# Side-chain replacements in an antibody Fv against a thioredoxin-like domain

The target was a thioredoxin-like fold domain-containing protein from a Candidatus Saccharibacteria bacterium: MKVIMLYRPDSEFARSSEQFVREFERRTGKAVEKINIDSPRGIELAQLYGVMSHPAFVATSDDGQFQKMWSGHPLPLIDELNAYADNKR

The starting Fv paired heavy-chain (HC) and light-chain (LC) variable domains: VH: EVQLQESGPSLVKPSQTLSLTCSVTGDTITIGFPSWIRKFPGNKLEYMGYINAPGETKYHPSLKSRISITRDTSKNQHYLQLSSVTTEDTATYYCANLRGDYWGEGTLVTVSA VL: DIVLTQSPATLSVTPGDSVSLSCRASQSVGSMLHWYQQKSHESPRLLIKYASTLMSGIPSRFSGSGSGTDFTLSINSVETEDFGMYFCQQVLSNIRTFGGGTKLEIK

The two are predicted to dock like this:
């Protein structure tokens, strides 16, 4: 499974969001793609997944099927996010 | 190869409900989520709405009281219902993915007494 | 509601001419604008996404430019297969909107 983060790099939440991703990657060994929510791709993904708040995390299967989204605050627990990033059989 | 195909009646009477099906075949990973668009006589296109990944619907405000978009993910189909139709709803109806790079062939629906 | 105004409504040209089609948005859409071609009895075909990104399989004589409110589709040396309708679409909002179209026709 894969996890993406849609966030605004210039926002007051950017540093904490990036720190969360670094800690997630350190603890799990899994990569999180960081996407600027104001970029063309970020806008498209927000429409596709119904993202209303940033930062947002979207878990998908390896083939791209939507599994779960966490938007705005509080940020998900690392173990909660990892469970969705870890299992699609 | 990805294909979208509209199906449903070509003639509907005023005040009835127009019901269409979009069937998706082929590799669906890259399509995203289907939306409905219609082309009026005179070459005007109108974006009607779509259903997003969580299942939330987004509708054109002028259609909000009459439109319903639903889906059956097990059949790779999504459905358009437009109630209380008038002759002004005569159009070619398309389904397309949200990115706009895959379109069905379109189906002409005529609303006539 | 984001309104897209396309001009001209009709453009009559001879094959080999170079042309520019205009799309103006009522408010900024950034780069969130697509261009479509629709020939008679066909479905719309996406030519350009995000103002300037040419879709795979589209001839290089097509190009797009602009951002914000003013956008241009350019066709360098029009070919006979290029005649038809051209539409812009804003994709910034969840409820997308289309321009009224420009008809490209043989002179």

Numbering is sequential along each chain, and residues without an HC or LC prefix belong to the target. The site comprised a helical stretch, including P40, I43, E44, Q47, L48 and Y49, and loop residues G50 and D62 to F66. All structures and binding effects were computed, so they are plausible estimates rather than measurements.

Each variant was built on and compared with the incumbent, the best design up to that point.

## LC Y50F

LC Y50 packed on P40 and hydrogen-bonded to E44. With phenylalanine there, predicted binding dropped. The Fv adopted a different pose, with LC F50 against D63, suggesting that the lost hydroxyl had helped to position it.

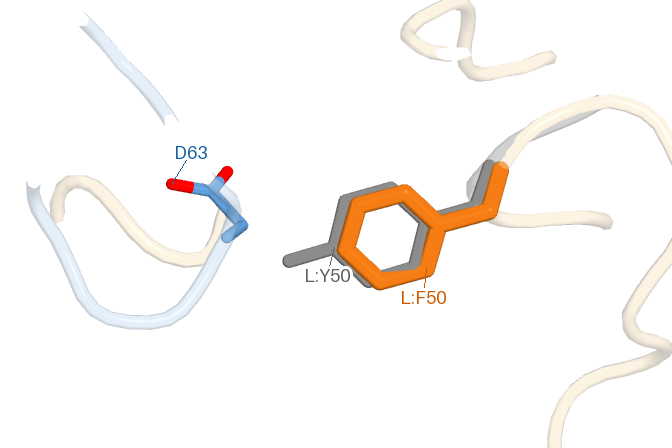
LC Y50F near D63, with the old binder laid onto the new pose; close-ups show old side chains gray, new ones orange and target residues blue. Here and below, any dashes link polar atoms that lie close in one sampled model; the text counts only contacts that most of the models share.

## HC Y50R, HC P54F and LC L92N

HC Y50 hydrogen-bonded to the Q47 backbone, HC P54 packed on Y49 and F66, and the LC L92 backbone bonded to Q47. The variant was likely a far poorer binder than the incumbent. No reliable pose emerged, and the loss could not be assigned to any one replacement.

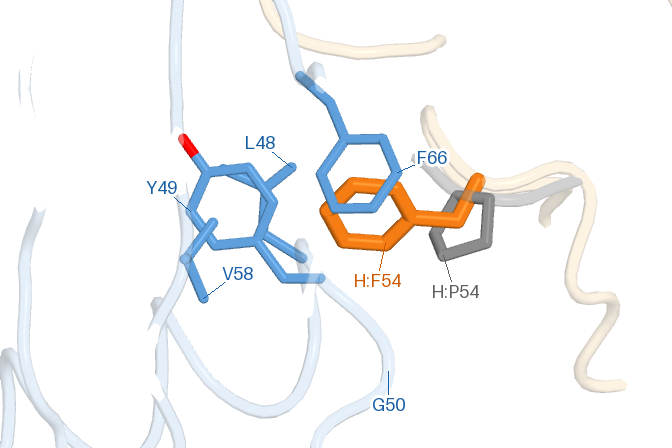
HC P54F near L48, Y49 and F66, with the variant laid onto the earlier pose.

## LC S31W

LC S31 only grazed P40. When tryptophan took its place, computed binding went down. The indole made no lasting target contact and may have been too bulky for this edge of the site.

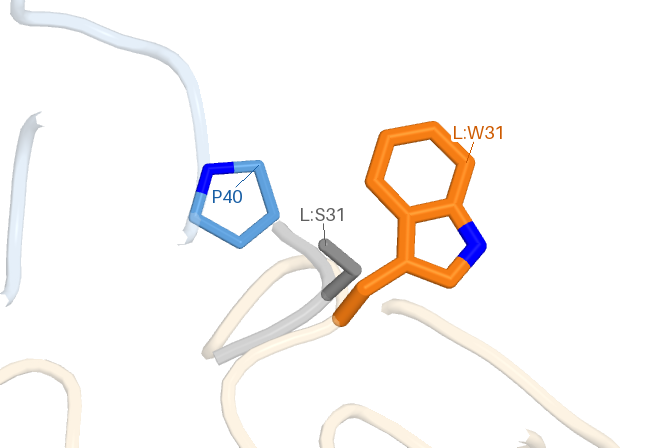
LC S31W near P40.

## HC F33Q

HC F33 packed on L48. Here glutamine raised predicted binding, and the variant became the incumbent. HC Q33 merely brushed Q47 and L48, so the contacts did not explain the gain.

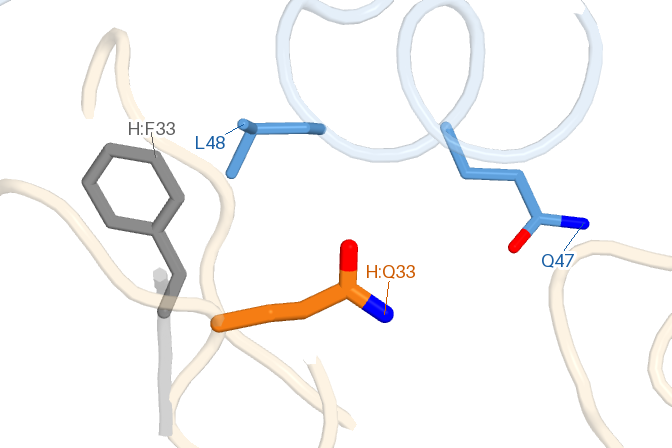
HC F33Q near Q47 and L48.

## HC I31L and HC R99S

HC I31 lightly touched L48 and D63 to Q65, while HC R99 now packed on L48. The variant was expected to bind less tightly than the incumbent. HC L31 kept no stable contact and HC S99 only skimmed E44. Lost packing may have been responsible, though neither replacement was isolated.

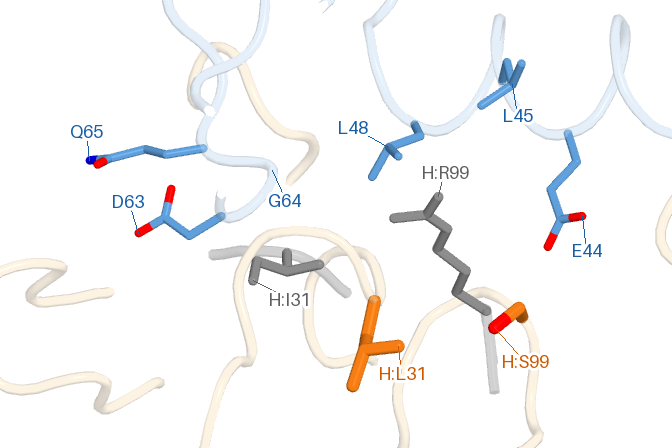
HC I31L and HC R99S near E44, L48 and D63 to Q65.

## HC N52R, HC P54L and LC S93E

HC N52 packed on L48, HC P54 lay against Y49 and F66, and the LC S93 backbone bonded to Q47. With these replacements, modelled binding dropped sharply. No dependable pose remained to show whether added bulk, new charges or the missing proline was responsible.

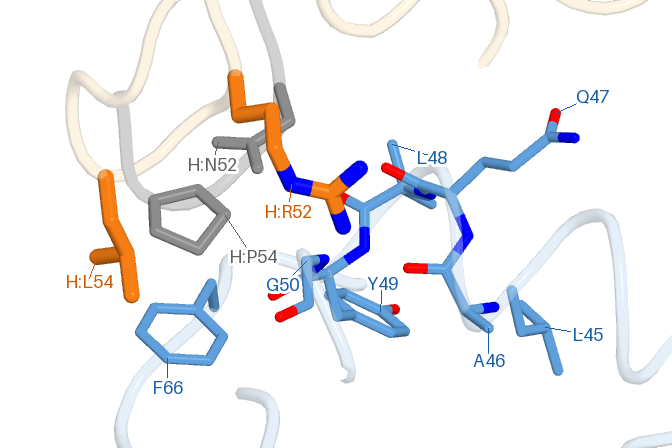
HC N52R and HC P54L near L48, Y49 and F66, with the variant laid onto the earlier pose.

## HC P54D and LC N94Q

HC P54 rested on Y49 and F66, whereas LC N94 just reached Q47. This pair likely gave a much poorer binder, again without a trustworthy pose. A carboxylate would suit that aromatic patch poorly, and proline may also have shaped the loop, but the LC replacement could have contributed.

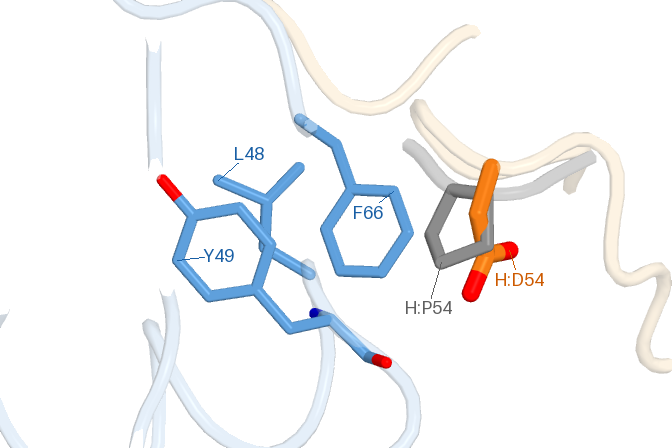
HC P54D near L48, Y49 and F66, with the variant laid onto the earlier pose.

## LC N94S

LC N94 had only a glancing contact with Q47. When it was shortened to serine, predicted binding went down. Serine grazed Q47 in the same way, leaving the decline unexplained.

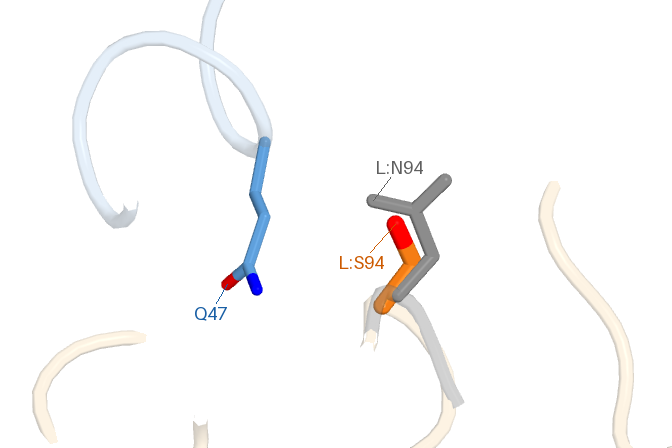
LC N94S near Q47.

## HC L98F and LC V91T

In the incumbent, HC L98 had no persistent target contact, and the LC V91 backbone bonded to Q47. Together the replacements raised computed binding, and both were carried forward.

HC F98 packed on E44, Q47 and L48, while LC T91 retained the backbone bond. HC Q33 now packed on L48 and LC K49 formed a salt bridge with E44, although LC S93 lost its bond to Q47. The larger ring plausibly reached helix surface that leucine had missed, but its contribution was not isolated.

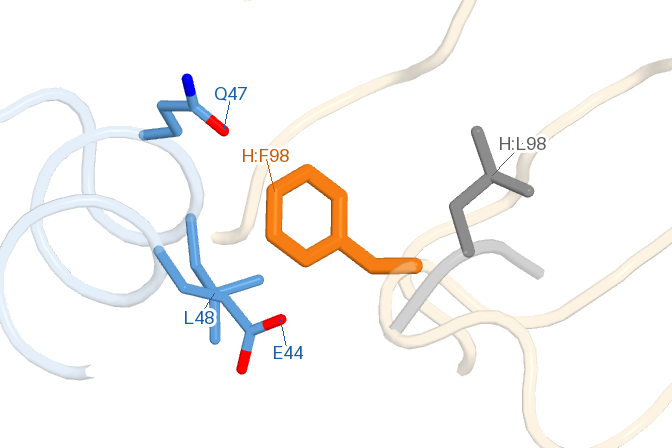
HC L98F near E44, Q47 and L48.

## LC S31I

LC S31 sat at the fringe of P40. The isoleucine variant was expected to bind about as well as the incumbent and was not retained. LC I31 packed on P40, and LC Y50 gained packing on E44. This edge apparently accommodated a medium-sized side chain without rewarding it.

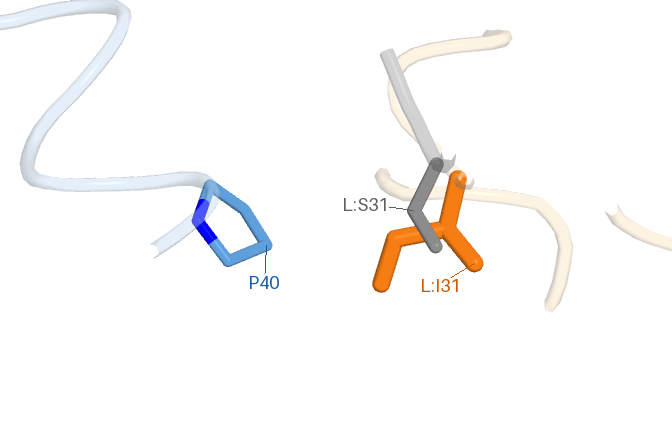
LC S31I near P40.

## LC M32L

LC M32 packed on P40, I43 and E44. With leucine, modelled binding held about steady, and the incumbent stood. Leucine covered the same residues, as might be expected of a similarly sized aliphatic group. LC H34 gained a hydrogen bond to E44 and LC Y50 packed on R41 and E44, while HC A53 lost its packing on L48.

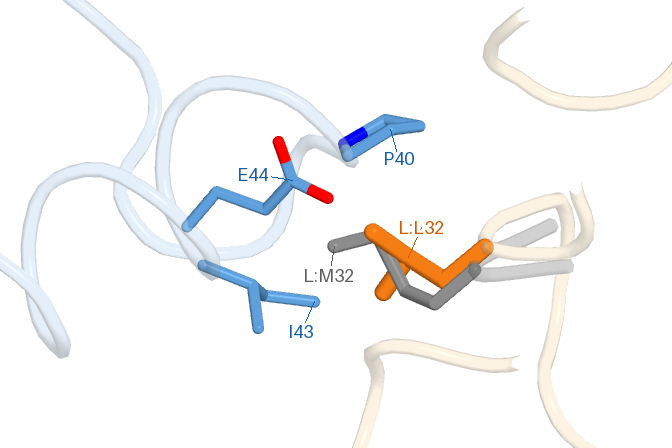
LC M32L near P40, I43 and E44.

## LC M32F

The same methionine, lying across P40, I43 and E44, was replaced with phenylalanine. The result was likely a far poorer binder. The ring kept P40 and I43 but lost E44, and both HC N52 and HC A53 stopped packing on L48. In this pose, a rigid ring may have disturbed the seating of the whole Fv.

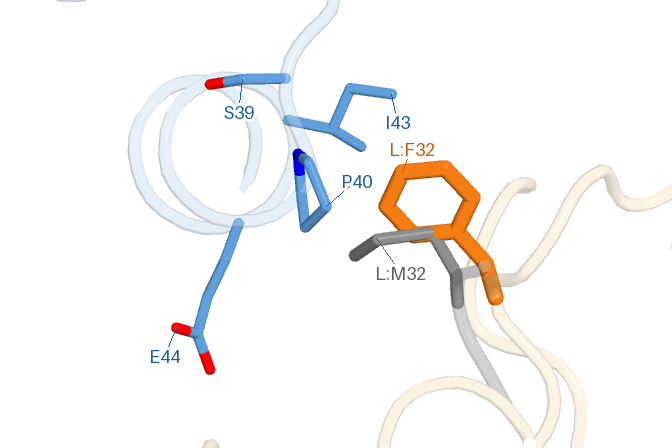
LC M32F near P40, I43 and E44.

## HC E56P, HC F98L and HC R99M

HC E56 brushed G50, HC F98 packed on E44, Q47 and L48, and HC R99 by now only grazed E44. When all three were replaced, predicted binding fell steeply.

HC P56 made no consistent contact, HC L98 packed only on L48, and HC M99 still grazed E44, on which LC Y50 gained packing. The result was consistent with a useful ring at HC 98, though the other replacements could also have mattered.

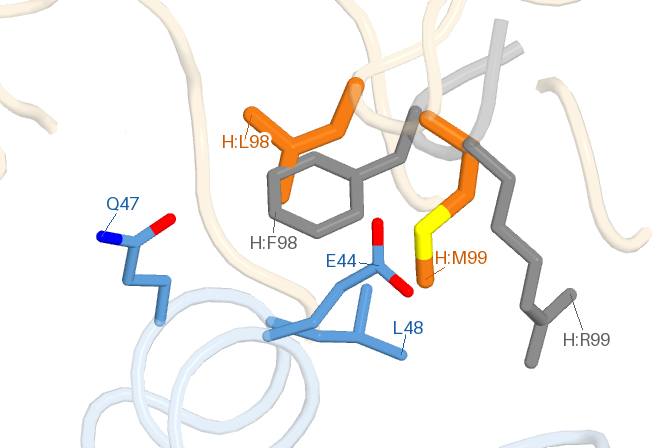
HC F98L and HC R99M near E44, Q47 and L48.

## HC Q33F and LC Y50K

HC Q33 packed on L48, while LC Y50 packed on P40 and hydrogen-bonded to E44. Here the replacements greatly lowered computed binding. The pose changed, placing HC F33 on M1 and bonding LC K50 to the D63 backbone. Both positions had fared better earlier with the incumbent's residues, so either could have contributed.

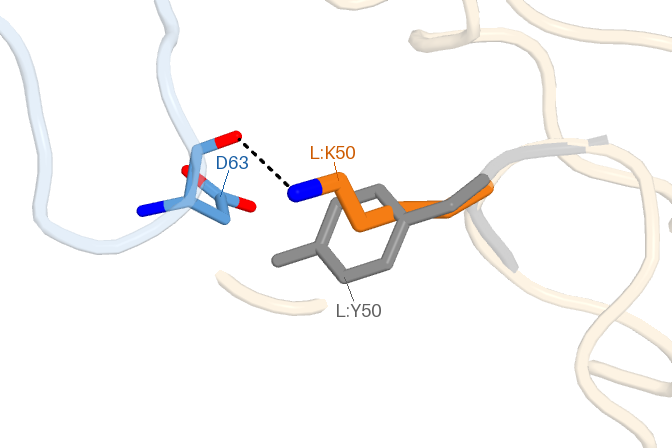
LC Y50K near D63, with the old binder laid onto the new pose.

## LC M32F and LC Y50L

LC M32 covered P40, I43 and E44, and LC Y50 engaged P40 and E44. The variant was expected to bind about as well as the incumbent, which was kept.

The pose was different, however: LC F32 packed on L45, L48, Y49, D63 and G64, and LC L50 on D63. Losing the tyrosine may have let the Fv shift to where the ring at LC 32 had room.

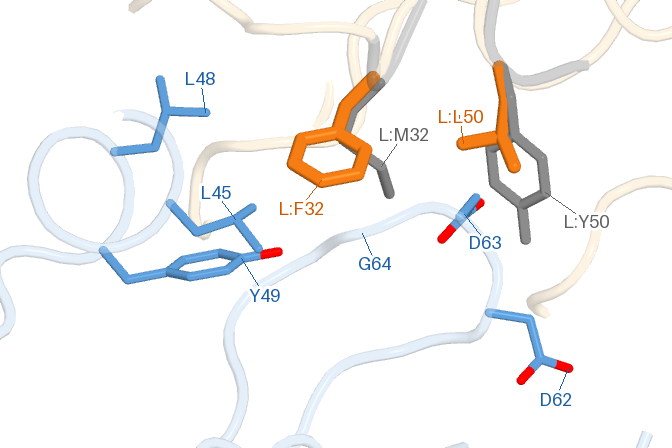
LC M32F and LC Y50L near L45, L48, Y49 and D63, with the old binder laid onto the new pose.

## HC N52T, LC T91K and LC N94S

HC N52 packed on L48, the LC T91 backbone bonded to Q47, and LC N94 lightly touched Q47. With these replacements, modelled binding rose, and the variant became the incumbent.

LC K91 kept the backbone bond and added a salt bridge with E44, while LC K49 lost its own. HC T52 packed on G50, and LC S94 still only brushed Q47. HC T28 gained packing on G64 and Q65, and HC Y50 bonded to the Q47 backbone. Packing of HC A53 on L48 and LC L92 on I43 was lost.

The new charge pair was a plausible source of the gain, but was not isolated. LC N94S had been unfavorable alone, so its retention did not show that it helped.

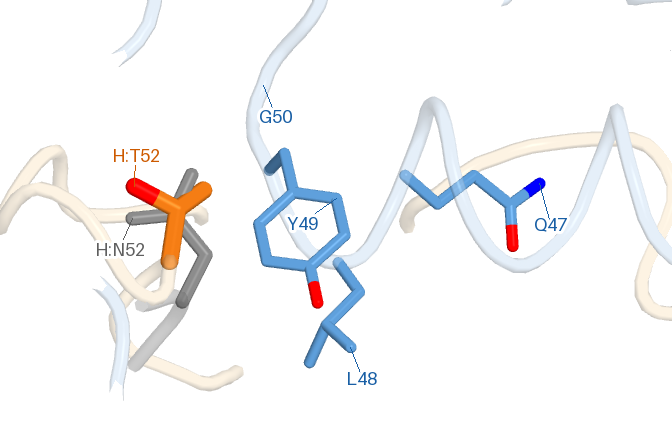
HC N52T near Q47, L48, Y49 and G50.

## The resulting design

The best design carried HC F33Q, HC N52T, HC L98F, LC V91K and LC N94S. Its interface was modelled with confidence, and it was predicted to bind far better than the starting Fv.

Final sequence: VH: EVQLQESGPSLVKPSQTLSLTCSVTGDTITIGQPSWIRKFPGNKLEYMGYITAPGETKYHPSLKSRISITRDTSKNQHYLQLSSVTTEDTATYYCANFRGDYWGEGTLVTVSA VL: DIVLTQSPATLSVTPGDSVSLSCRASQSVGSMLHWYQQKSHESPRLLIKYASTLMSGIPSRFSGSGSGTDFTLSINSVETEDFGMYFCQQKLSSIRTFGGGTKLEIK

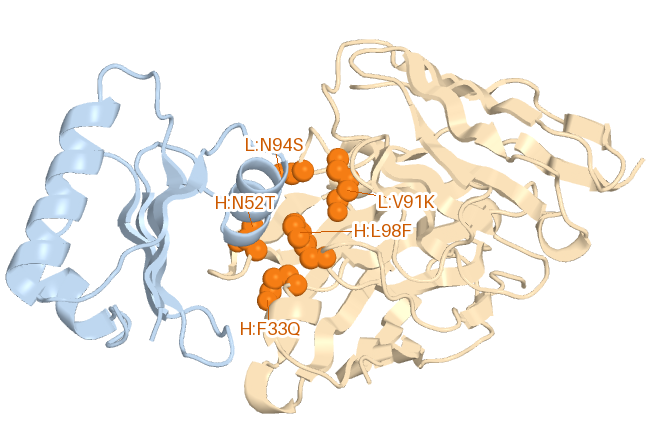
The final complex, with the target pale blue, the binder pale orange and side chains differing from the start as orange spheres.

## What this target wants from a binder

The predictions favored polar partners for E44 and Q47. E44 was met by the LC Y50 hydroxyl and a lysine at LC 91. Q47 was held by the backbone of LC 91 to 93, LC R96 and HC Y50.

Around these bonds, they favored close packing: an aliphatic methionine or leucine at LC 32 over P40 and I43, phenylalanine at HC 98 over Q47 and L48, and glutamine over phenylalanine at HC 33. HC A53 and HC P54 covered Y49 and F66, with HC A53 also bonding backbone to backbone with L48. HC T52 met G50, and HC T28 and HC I29 lay along D63 to Q65.

They argued against tryptophan at LC 31, phenylalanine at LC 32 in this pose, and replacing LC Y50, which changed the pose every time. HC P54 also seemed best preserved, since every variant lacking it lost a reliable pose, although it was never replaced alone.